Designing a minibinder against Hcp from Lonsdalea

How can a helical binder grip a surface of strands and loops where lysines, arginines and small polar groups mingle with scattered hydrophobic side chains? It has to cover the nonpolar parts while leaving charges and hydrogen-bonding groups with partners or access to water. The target posing this problem is Hcp, a secreted protein of the type VI secretion system in Lonsdalea. Every structure and binding outcome here comes from prediction, not measurement.

Target sequence: MSNMIYLKLTGKKQGLISSGCSNMNSTGKRFHLSHDNEICVYKLINTLSRDDYDPFRHVDIIKPIDKSTPLLANALNEKERLTCEFFFFRTVEYGRKELYFKFILQNAFLTDIRFIYPNSLLNIDCNPHESISFAYSSAIFEHVKGQTRSLLTGNESVQQSDYI

Starting binder: SRRERLERREDAEHVRINNNFIAATSALYRYYVRQADENDLSDEEYDELSAEYHREVAQLEAALQAQVRALARKYAAQ

Here is the predicted structure of the unmutated complex.
Amino acid sequence: MSNMIYLKLTGKKQGLISSGCSNMNSTGKRFHLSHDNEICVYKLINTLSRDDYDPFRHVDIIKPIDKSTPLLANALNEKERLTCEFFFFRTVEYGRKELYFKFILQNAFLTDIRFIYPNSLLNIDCNPHESISFAYSSAIFEHVKGQTRSLLTGNESVQQSDYI
Amino acid sequence: SRRERLERREDAEHVRINNNFIAATSALYRYYVRQADENDLSDEEYDELSAEYHREVAQLEAALQAQVRALARKYAAQ
Repeated sequence: MSNMIYLKLTGKKQGLISSGCSNMNSTGKRFHLSHDNEICVYKLINTLSRDDYDPFRHVDIIKPIDKSTPLLANALNEKERLTCEFFFFRTVEYGRKELYFKFILQNAFLTDIRFIYPNSLLNIDCNPHESISFAYSSAIFEHVKGQTRSLLTGNESVQQSDYI
Repeated sequence: SRRERLERREDAEHVRINNNFIAATSALYRYYVRQADENDLSDEEYDELSAEYHREVAQLEAALQAQVRALARKYAAQ
């Protein structure tokens, strides 16, 4: 996979939920950024639209079942506020990884967890995985190399009322 | 209500704690990547630089965990 996404996830109550989720000692010999305390993300969908019927913005991800899974179930049940830092890497010269984009969710919470355990007899292209859906009130988008940055909040009218 | 004000305050402190962590780890990443990019490091030198980076990240992560736990204790008592 030439592009890699990792998630560092902190819960208001549980702390660093992504702790130990990519425990792969094989990366310790080369500088690829340690991902030991980051969740591996297989797929991410973030839709930015002007939809008058949904005041929250949403992110959906696909990830392996890992040590974070029970902690995320608890976070969903308790509506625990989360900070999510997504790191987007690409492979560059000599097999090195480069961080090129960051996406940060603030005051987020889980809205849905879906466990997907494919039928191994009929579906040979999928390991067990889970779909996680987040809602968030604010986000930061940053293109690291281009040094461009954007702050998004929920609906613009709500953002203005919070500044007193 | 008082509970709503406390919850908003706790949420704001959580954001602040994470923003400080994100700023610190971002600065750390930029520093170490620059060292690797600007120097023609041997494999051993590169591994030593990487190990130093990982130790510093681990320290920041431990501090983040402690701060979040302290925050949770603070508002659990209220």

The binder has 78 residues and meets the target with two helices. All changes are made in the binder, and each variant is compared with the parent, the best design up to that point.

1. What does His14Phe do in the first helix? The variant ranks higher and becomes the parent. Histidine lies against the target's Thr10, Gly11 and Lys12 and hydrogen-bonds to Thr83. Phenylalanine gives up that bond but keeps the packing and extends it to target Arg81, Leu82 and Thr83. Covering this patch with a larger nonpolar ring appears to be worth more than the hydrogen bond.

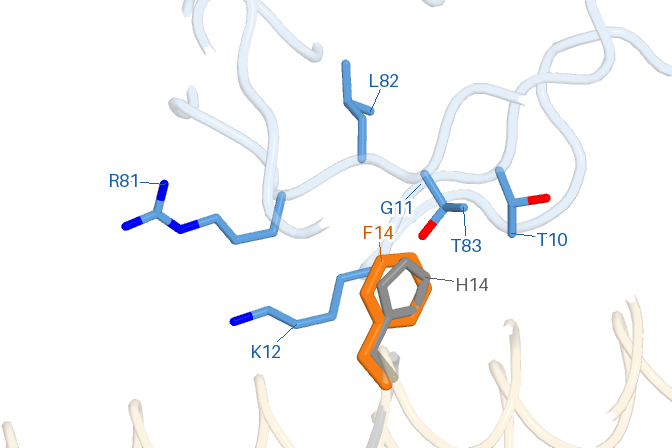
His14Phe is shown with the old side chain in gray, the new one in orange, and target Thr10, Gly11, Lys12, Arg81, Leu82 and Thr83 in blue. The close-ups each come from a single predicted structure, whose polar contacts are dashed; the text counts only contacts that most of the models share.

2. How does Val68Lys, in the second helix, fare? It ranks far lower, and the parent stays. Valine rests against target Lys12 and Gly15, whereas the lysine variant cannot be placed on the target with confidence. A positive charge beside target Lys12 may be repelled, but without a reliable structure that remains a guess.

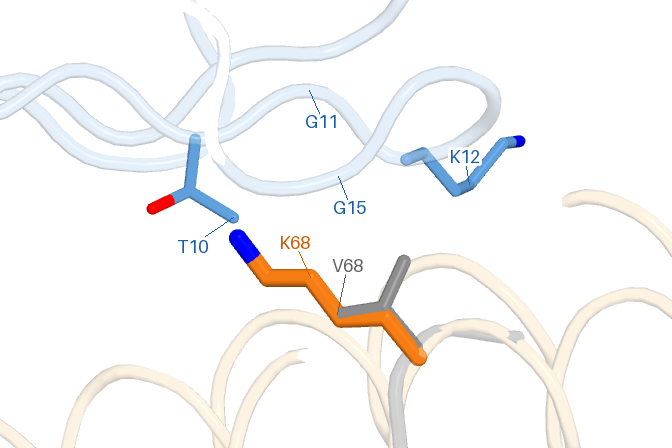
Val68Lys is overlaid on the parent's pose, near target Thr10, Gly11, Lys12 and Gly15.

3. What follows from making His54Asn and Ala72Gln together in the second helix? The pair is predicted to bind better, and both changes are carried forward. Asn54 keeps histidine's packing and backbone hydrogen bond at target Ser34 and adds a bond to the backbone of target His32. Ala72 only grazes target Lys12, while the longer glutamine lies against Lys13 and bonds to its backbone. Amides suit exposed loop backbone, but neither change is tested alone, so the credit cannot be divided.

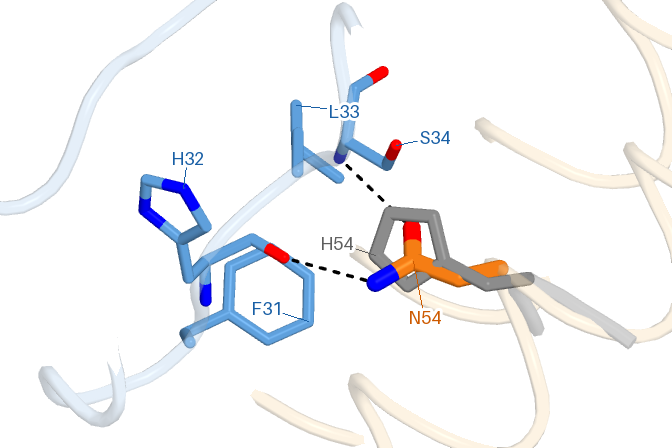
His54Asn is shown with target Phe31, His32, Leu33 and Ser34.

4. What is the effect of Phe14Ala? The calculation strongly disfavors it, and phenylalanine stays. In the current parent the ring covers target Thr10, Gly11, Lys12 and Leu82, but alanine's methyl group scarcely reaches Lys12. Binder Asp11 also loses its salt bridge to target Arg81, and binder Asn18 its hydrogen bond to target Thr83. The ring may therefore help to seat its neighbors too.

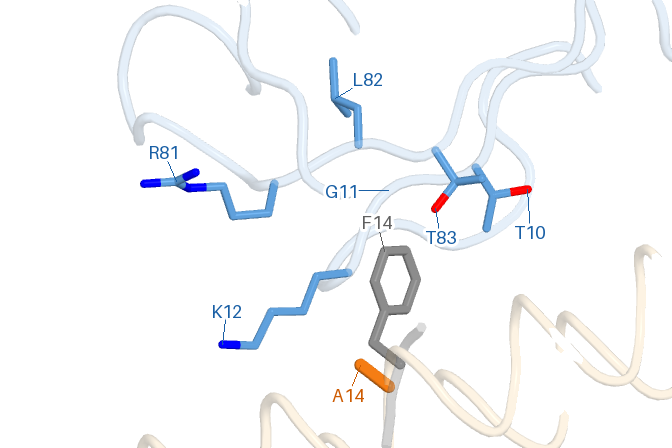
Phe14Ala is shown among target Thr10, Gly11, Lys12, Arg81, Leu82 and Thr83.

5. One helical turn along, what does Asn18Thr do? It is computed to be favorable, and this variant becomes the parent. Asparagine packs against target Thr83 and hydrogen-bonds to it. Threonine does both and also contacts target Thr10. Its hydroxyl can maintain the polar link while its methyl group probably supplies the extra packing.

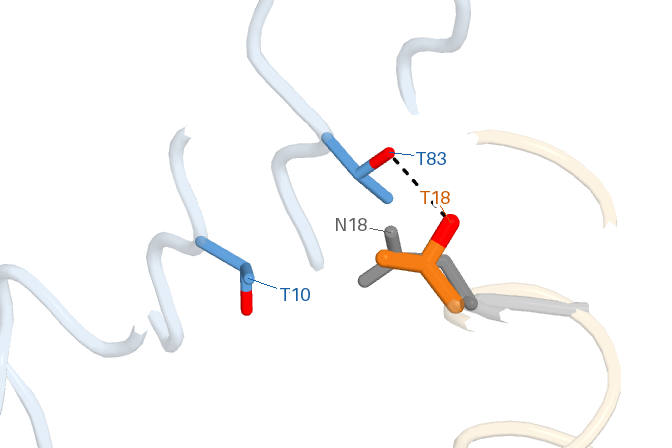
Asn18Thr is shown with target Thr10 and Thr83.

6. How do Asp43Glu and Glu61Asp fare together in the second helix? The rank hardly moves, so neither is kept. Asp43 only brushes target Lys29, and glutamate finds no lasting partner. At binder position 61, aspartate retains the salt bridge to target Lys8, the hydrogen bond to Asn37 and the packing against Leu16, losing only the packing against Asn37. Both changes preserve charge, and little seems to be gained or lost.

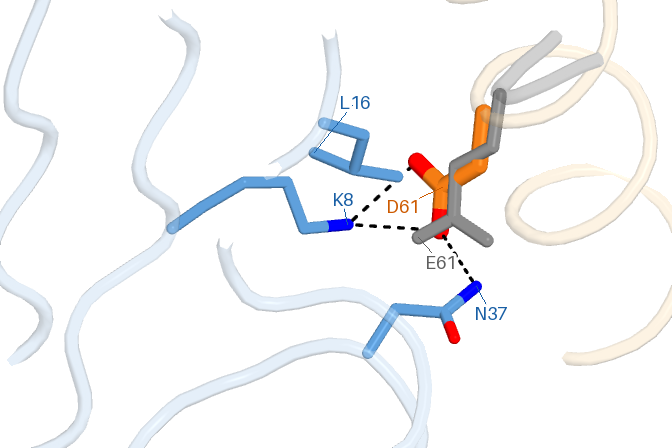
Glu61Asp is shown with target Lys8, Leu16 and Asn37.

7. What about Glu61Asp alone? It ranks about level with the parent and is not adopted. The shorter acid again gives up packing against target Asn37 but still hydrogen-bonds to it, touches Leu16 and pairs with Lys8. In this parent, a carboxylate of either length appears to serve.

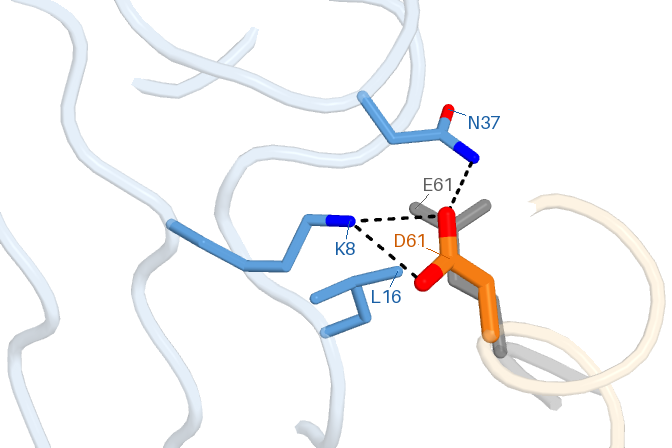
Glu61Asp is shown on its own, beside target Lys8, Leu16 and Asn37.

8. What happens when Glu61Asp is combined with Val68Leu? The variant is predicted to bind worse and is set aside. Asp61 makes the same contacts as before. Leu68 exchanges valine's contact with target Lys12 for Thr10 and Gly15, while binder Leu64 loses touch with target Thr10. The larger side chain may crowd its neighbor, although this variant cannot separate leucine's own effect from that of the combination.

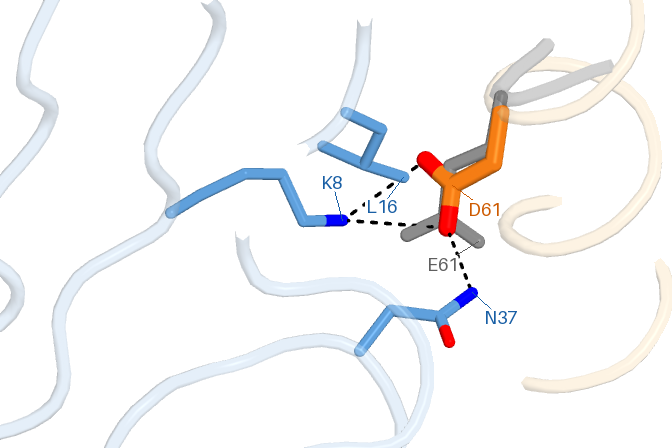
Glu61Asp, from the variant also carrying Val68Leu, is shown with target Lys8, Leu16 and Asn37.

9. How does Val68Leu do by itself? The calculation shows no clear preference, and valine stays. Leucine leaves target Lys12 for Gly15, and binder Leu64 again loses target Thr10, so that loss is not enough to explain the previous result. Glu61Asp and Val68Leu are each tolerated singly but rank lower together, for reasons the contacts do not settle.

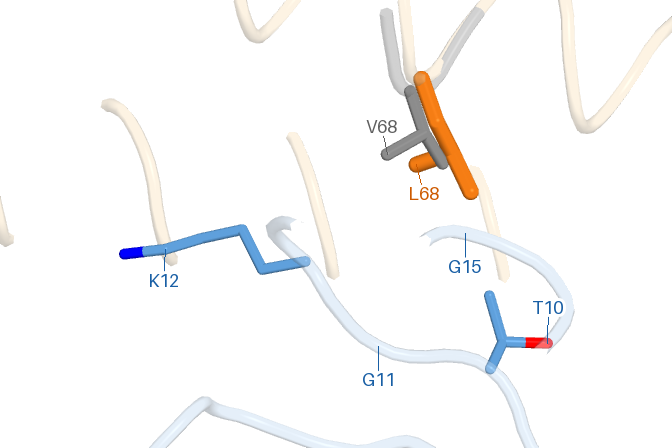
Val68Leu is shown with target Thr10, Gly11, Lys12 and Gly15.

10. What does Val15Thr do in the first helix? The rank is essentially unchanged, and the parent is retained. Valine only skims target Gln106 and Asn107, and the similarly shaped threonine makes no consistent contact. With no partner for the new hydroxyl and little packing to lose, this position seems peripheral.

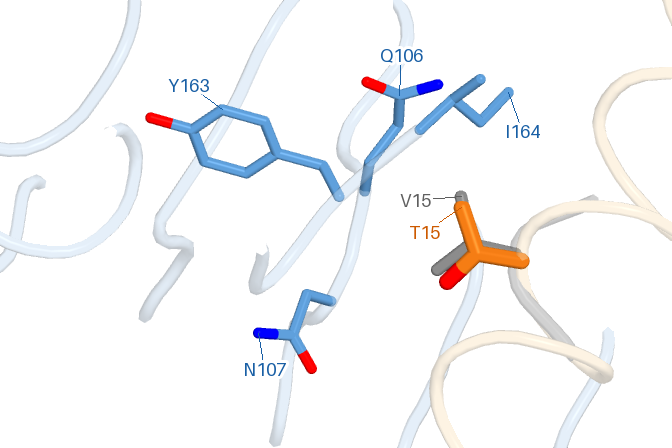
Val15Thr is shown near target Gln106, Asn107, Tyr163 and Ile164.

11. What is the outcome of Phe14Arg? It ranks far worse and is dropped. Arginine still contacts target Lys12 and gains a hydrogen bond to Asn107, but abandons Thr10, Gly11 and Leu82. Binder Asp11 loses its salt bridge to target Arg81, and binder Thr18 its bond to target Thr83. Size alone evidently cannot replace the ring, and a positive charge near target Lys12 and Arg81 may add to the cost.

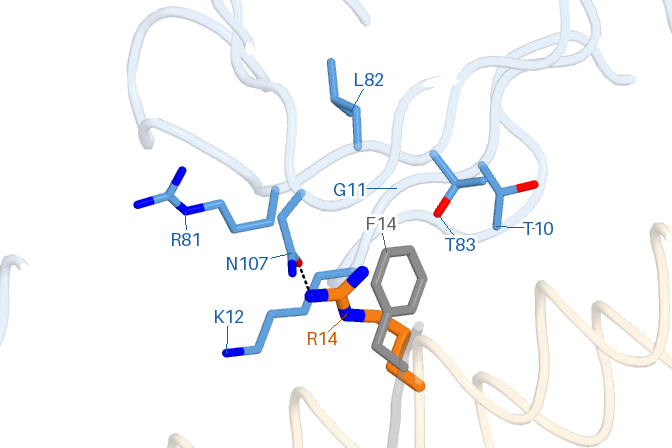
Phe14Arg is shown with target Thr10, Gly11, Lys12, Arg81, Leu82, Thr83 and Asn107.

12. How does Phe14Ser fare alongside Val57Ala in the second helix? The pair is computed to be highly unfavorable, and neither is kept. Serine gives up the ring's packing and only grazes target Lys12, while binder Glu10 and Asp11 lose salt bridges to target Lys12 and Arg81, respectively. Ala57 loses just valine's faint contact with target Lys8. The resemblance to Phe14Ala points toward serine as the cause, without isolating it.

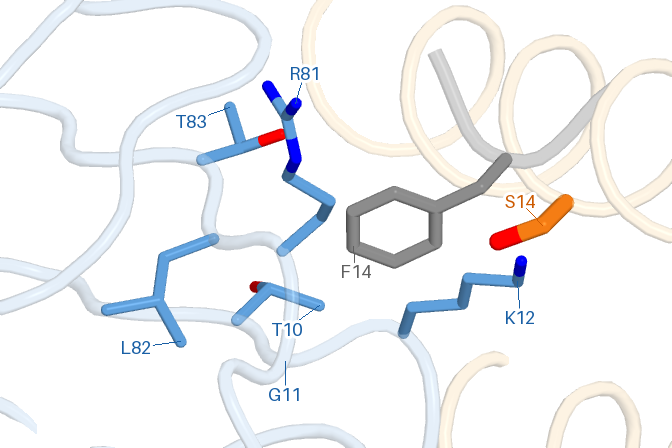
Phe14Ser is shown among target Thr10, Gly11, Lys12, Arg81, Leu82 and Thr83.

13. What comes of Gln65Asn in the second helix? It is predicted to bind about as well as the parent, which stays. Glutamine packs against target Leu16, whereas the shorter asparagine hydrogen-bonds to that residue's backbone. The two ways of engaging the loop appear roughly equivalent.

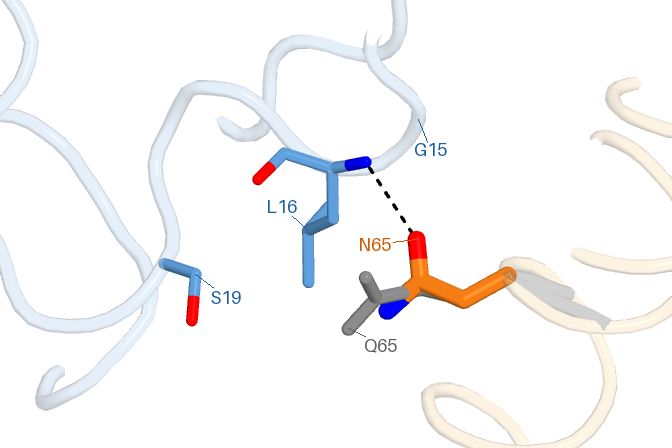
Gln65Asn is shown with target Gly15, Leu16 and Ser19.

14. What is the effect of Tyr29Ile in the first helix? It is disfavored by the calculation, so tyrosine remains. Tyrosine spans target Leu33 and Leu99 and hydrogen-bonds to the Leu99 backbone. Isoleucine keeps only the packing against Leu99. It is hydrophobic but lacks both the reach and the hydroxyl, and either loss could matter.

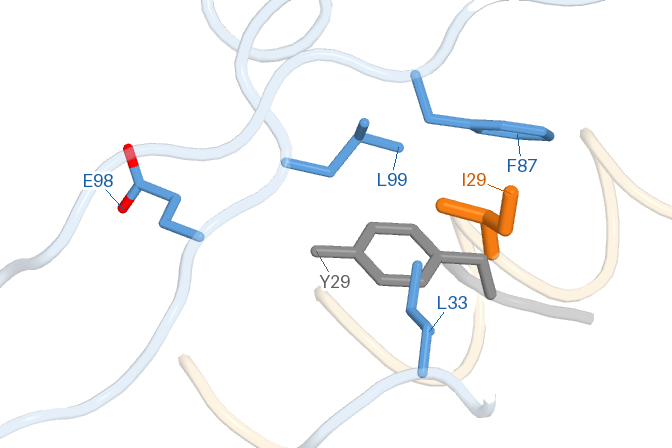
Tyr29Ile is shown with target Leu33, Phe87, Glu98 and Leu99.

15. What happens with Phe14Gln plus Leu49Ala in the second helix? The variant ranks much lower and is not carried forward. Of the target residues under the ring, glutamine contacts only Lys12. Alanine loses leucine's packing against target Phe31. Nonpolar contact shrinks at two separate places, so either change could be responsible.

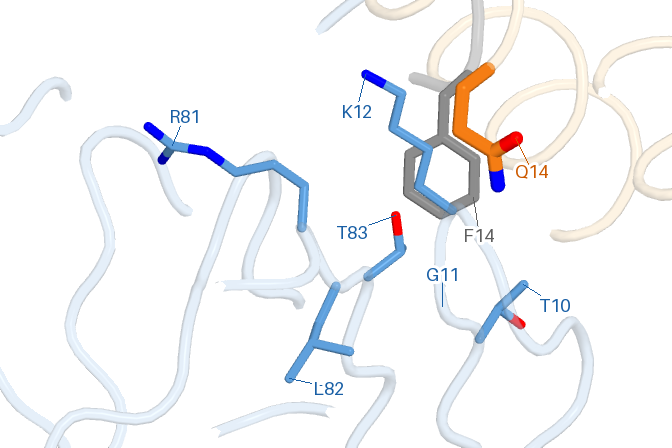
Phe14Gln, from the variant also carrying Leu49Ala, is shown with target Thr10, Gly11, Lys12, Arg81, Leu82 and Thr83.

16. How does Phe14Gln fare alone? It is predicted to bind far worse, and the parent stands. Glutamine again holds only target Lys12, leaving Thr10, Gly11 and Leu82. This change suffices for a large drop, so the cost of Leu49Ala remains unknown. A flexible, uncharged polar chain seems unable to stand in for a broad ring.

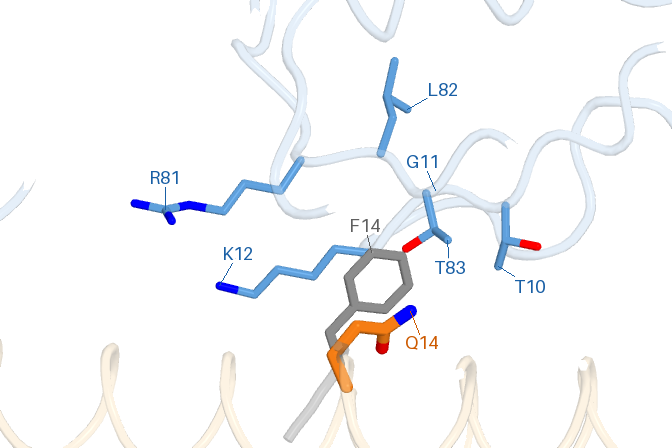
Phe14Gln is shown on its own, among target Thr10, Gly11, Lys12, Arg81, Leu82 and Thr83.

The best design overall is variant 5, which carries His14Phe, Asn18Thr, His54Asn and Ala72Gln. It ranks far higher than the starting binder, and its interface is predicted with confidence.

Final binder: SRRERLERREDAEFVRITNNFIAATSALYRYYVRQADENDLSDEEYDELSAEYNREVAQLEAALQAQVRALQRKYAAQ

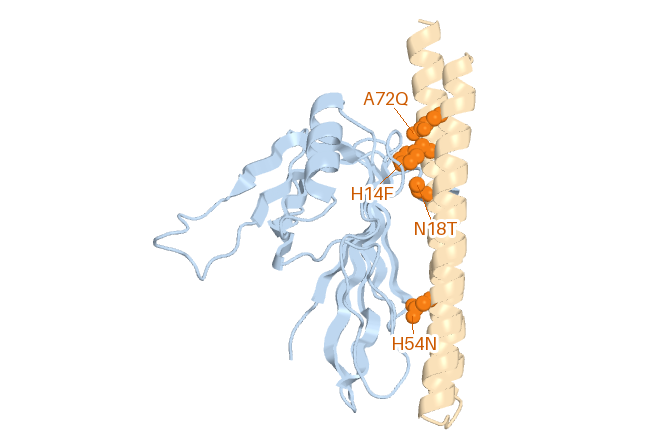
The final complex is shown with the target in pale blue, the binder in pale orange, and side chains that differ from the start as orange spheres.

What does this target want from a binder? Most clearly, the predictions favor a nonpolar aromatic ring at binder position 14, covering target Thr10, Gly11, Lys12 and Leu82. They also favor threonine at 18, which combines packing with a hydrogen bond to target Thr83, and tyrosine at 29, which bridges target Leu33 and Leu99. The amides Asn54 and Gln72 are favored as a pair and bond to the backbone of target loops.

In the model, binder Glu10, Asp11 and Glu61 supply negative charge to target Lys12, Arg81 and Lys8, while binder Tyr32, Val33, Ala36, Leu49 and Tyr53 gather around target Phe31. Most of these are untested individually. Conservative changes at binder positions 15, 61, 65 and 68 make little difference singly.

The predictions argue against small, flexible polar or positively charged side chains at binder position 14, lysine at 68, isoleucine at 29, and the combination of Asp61 with Leu68.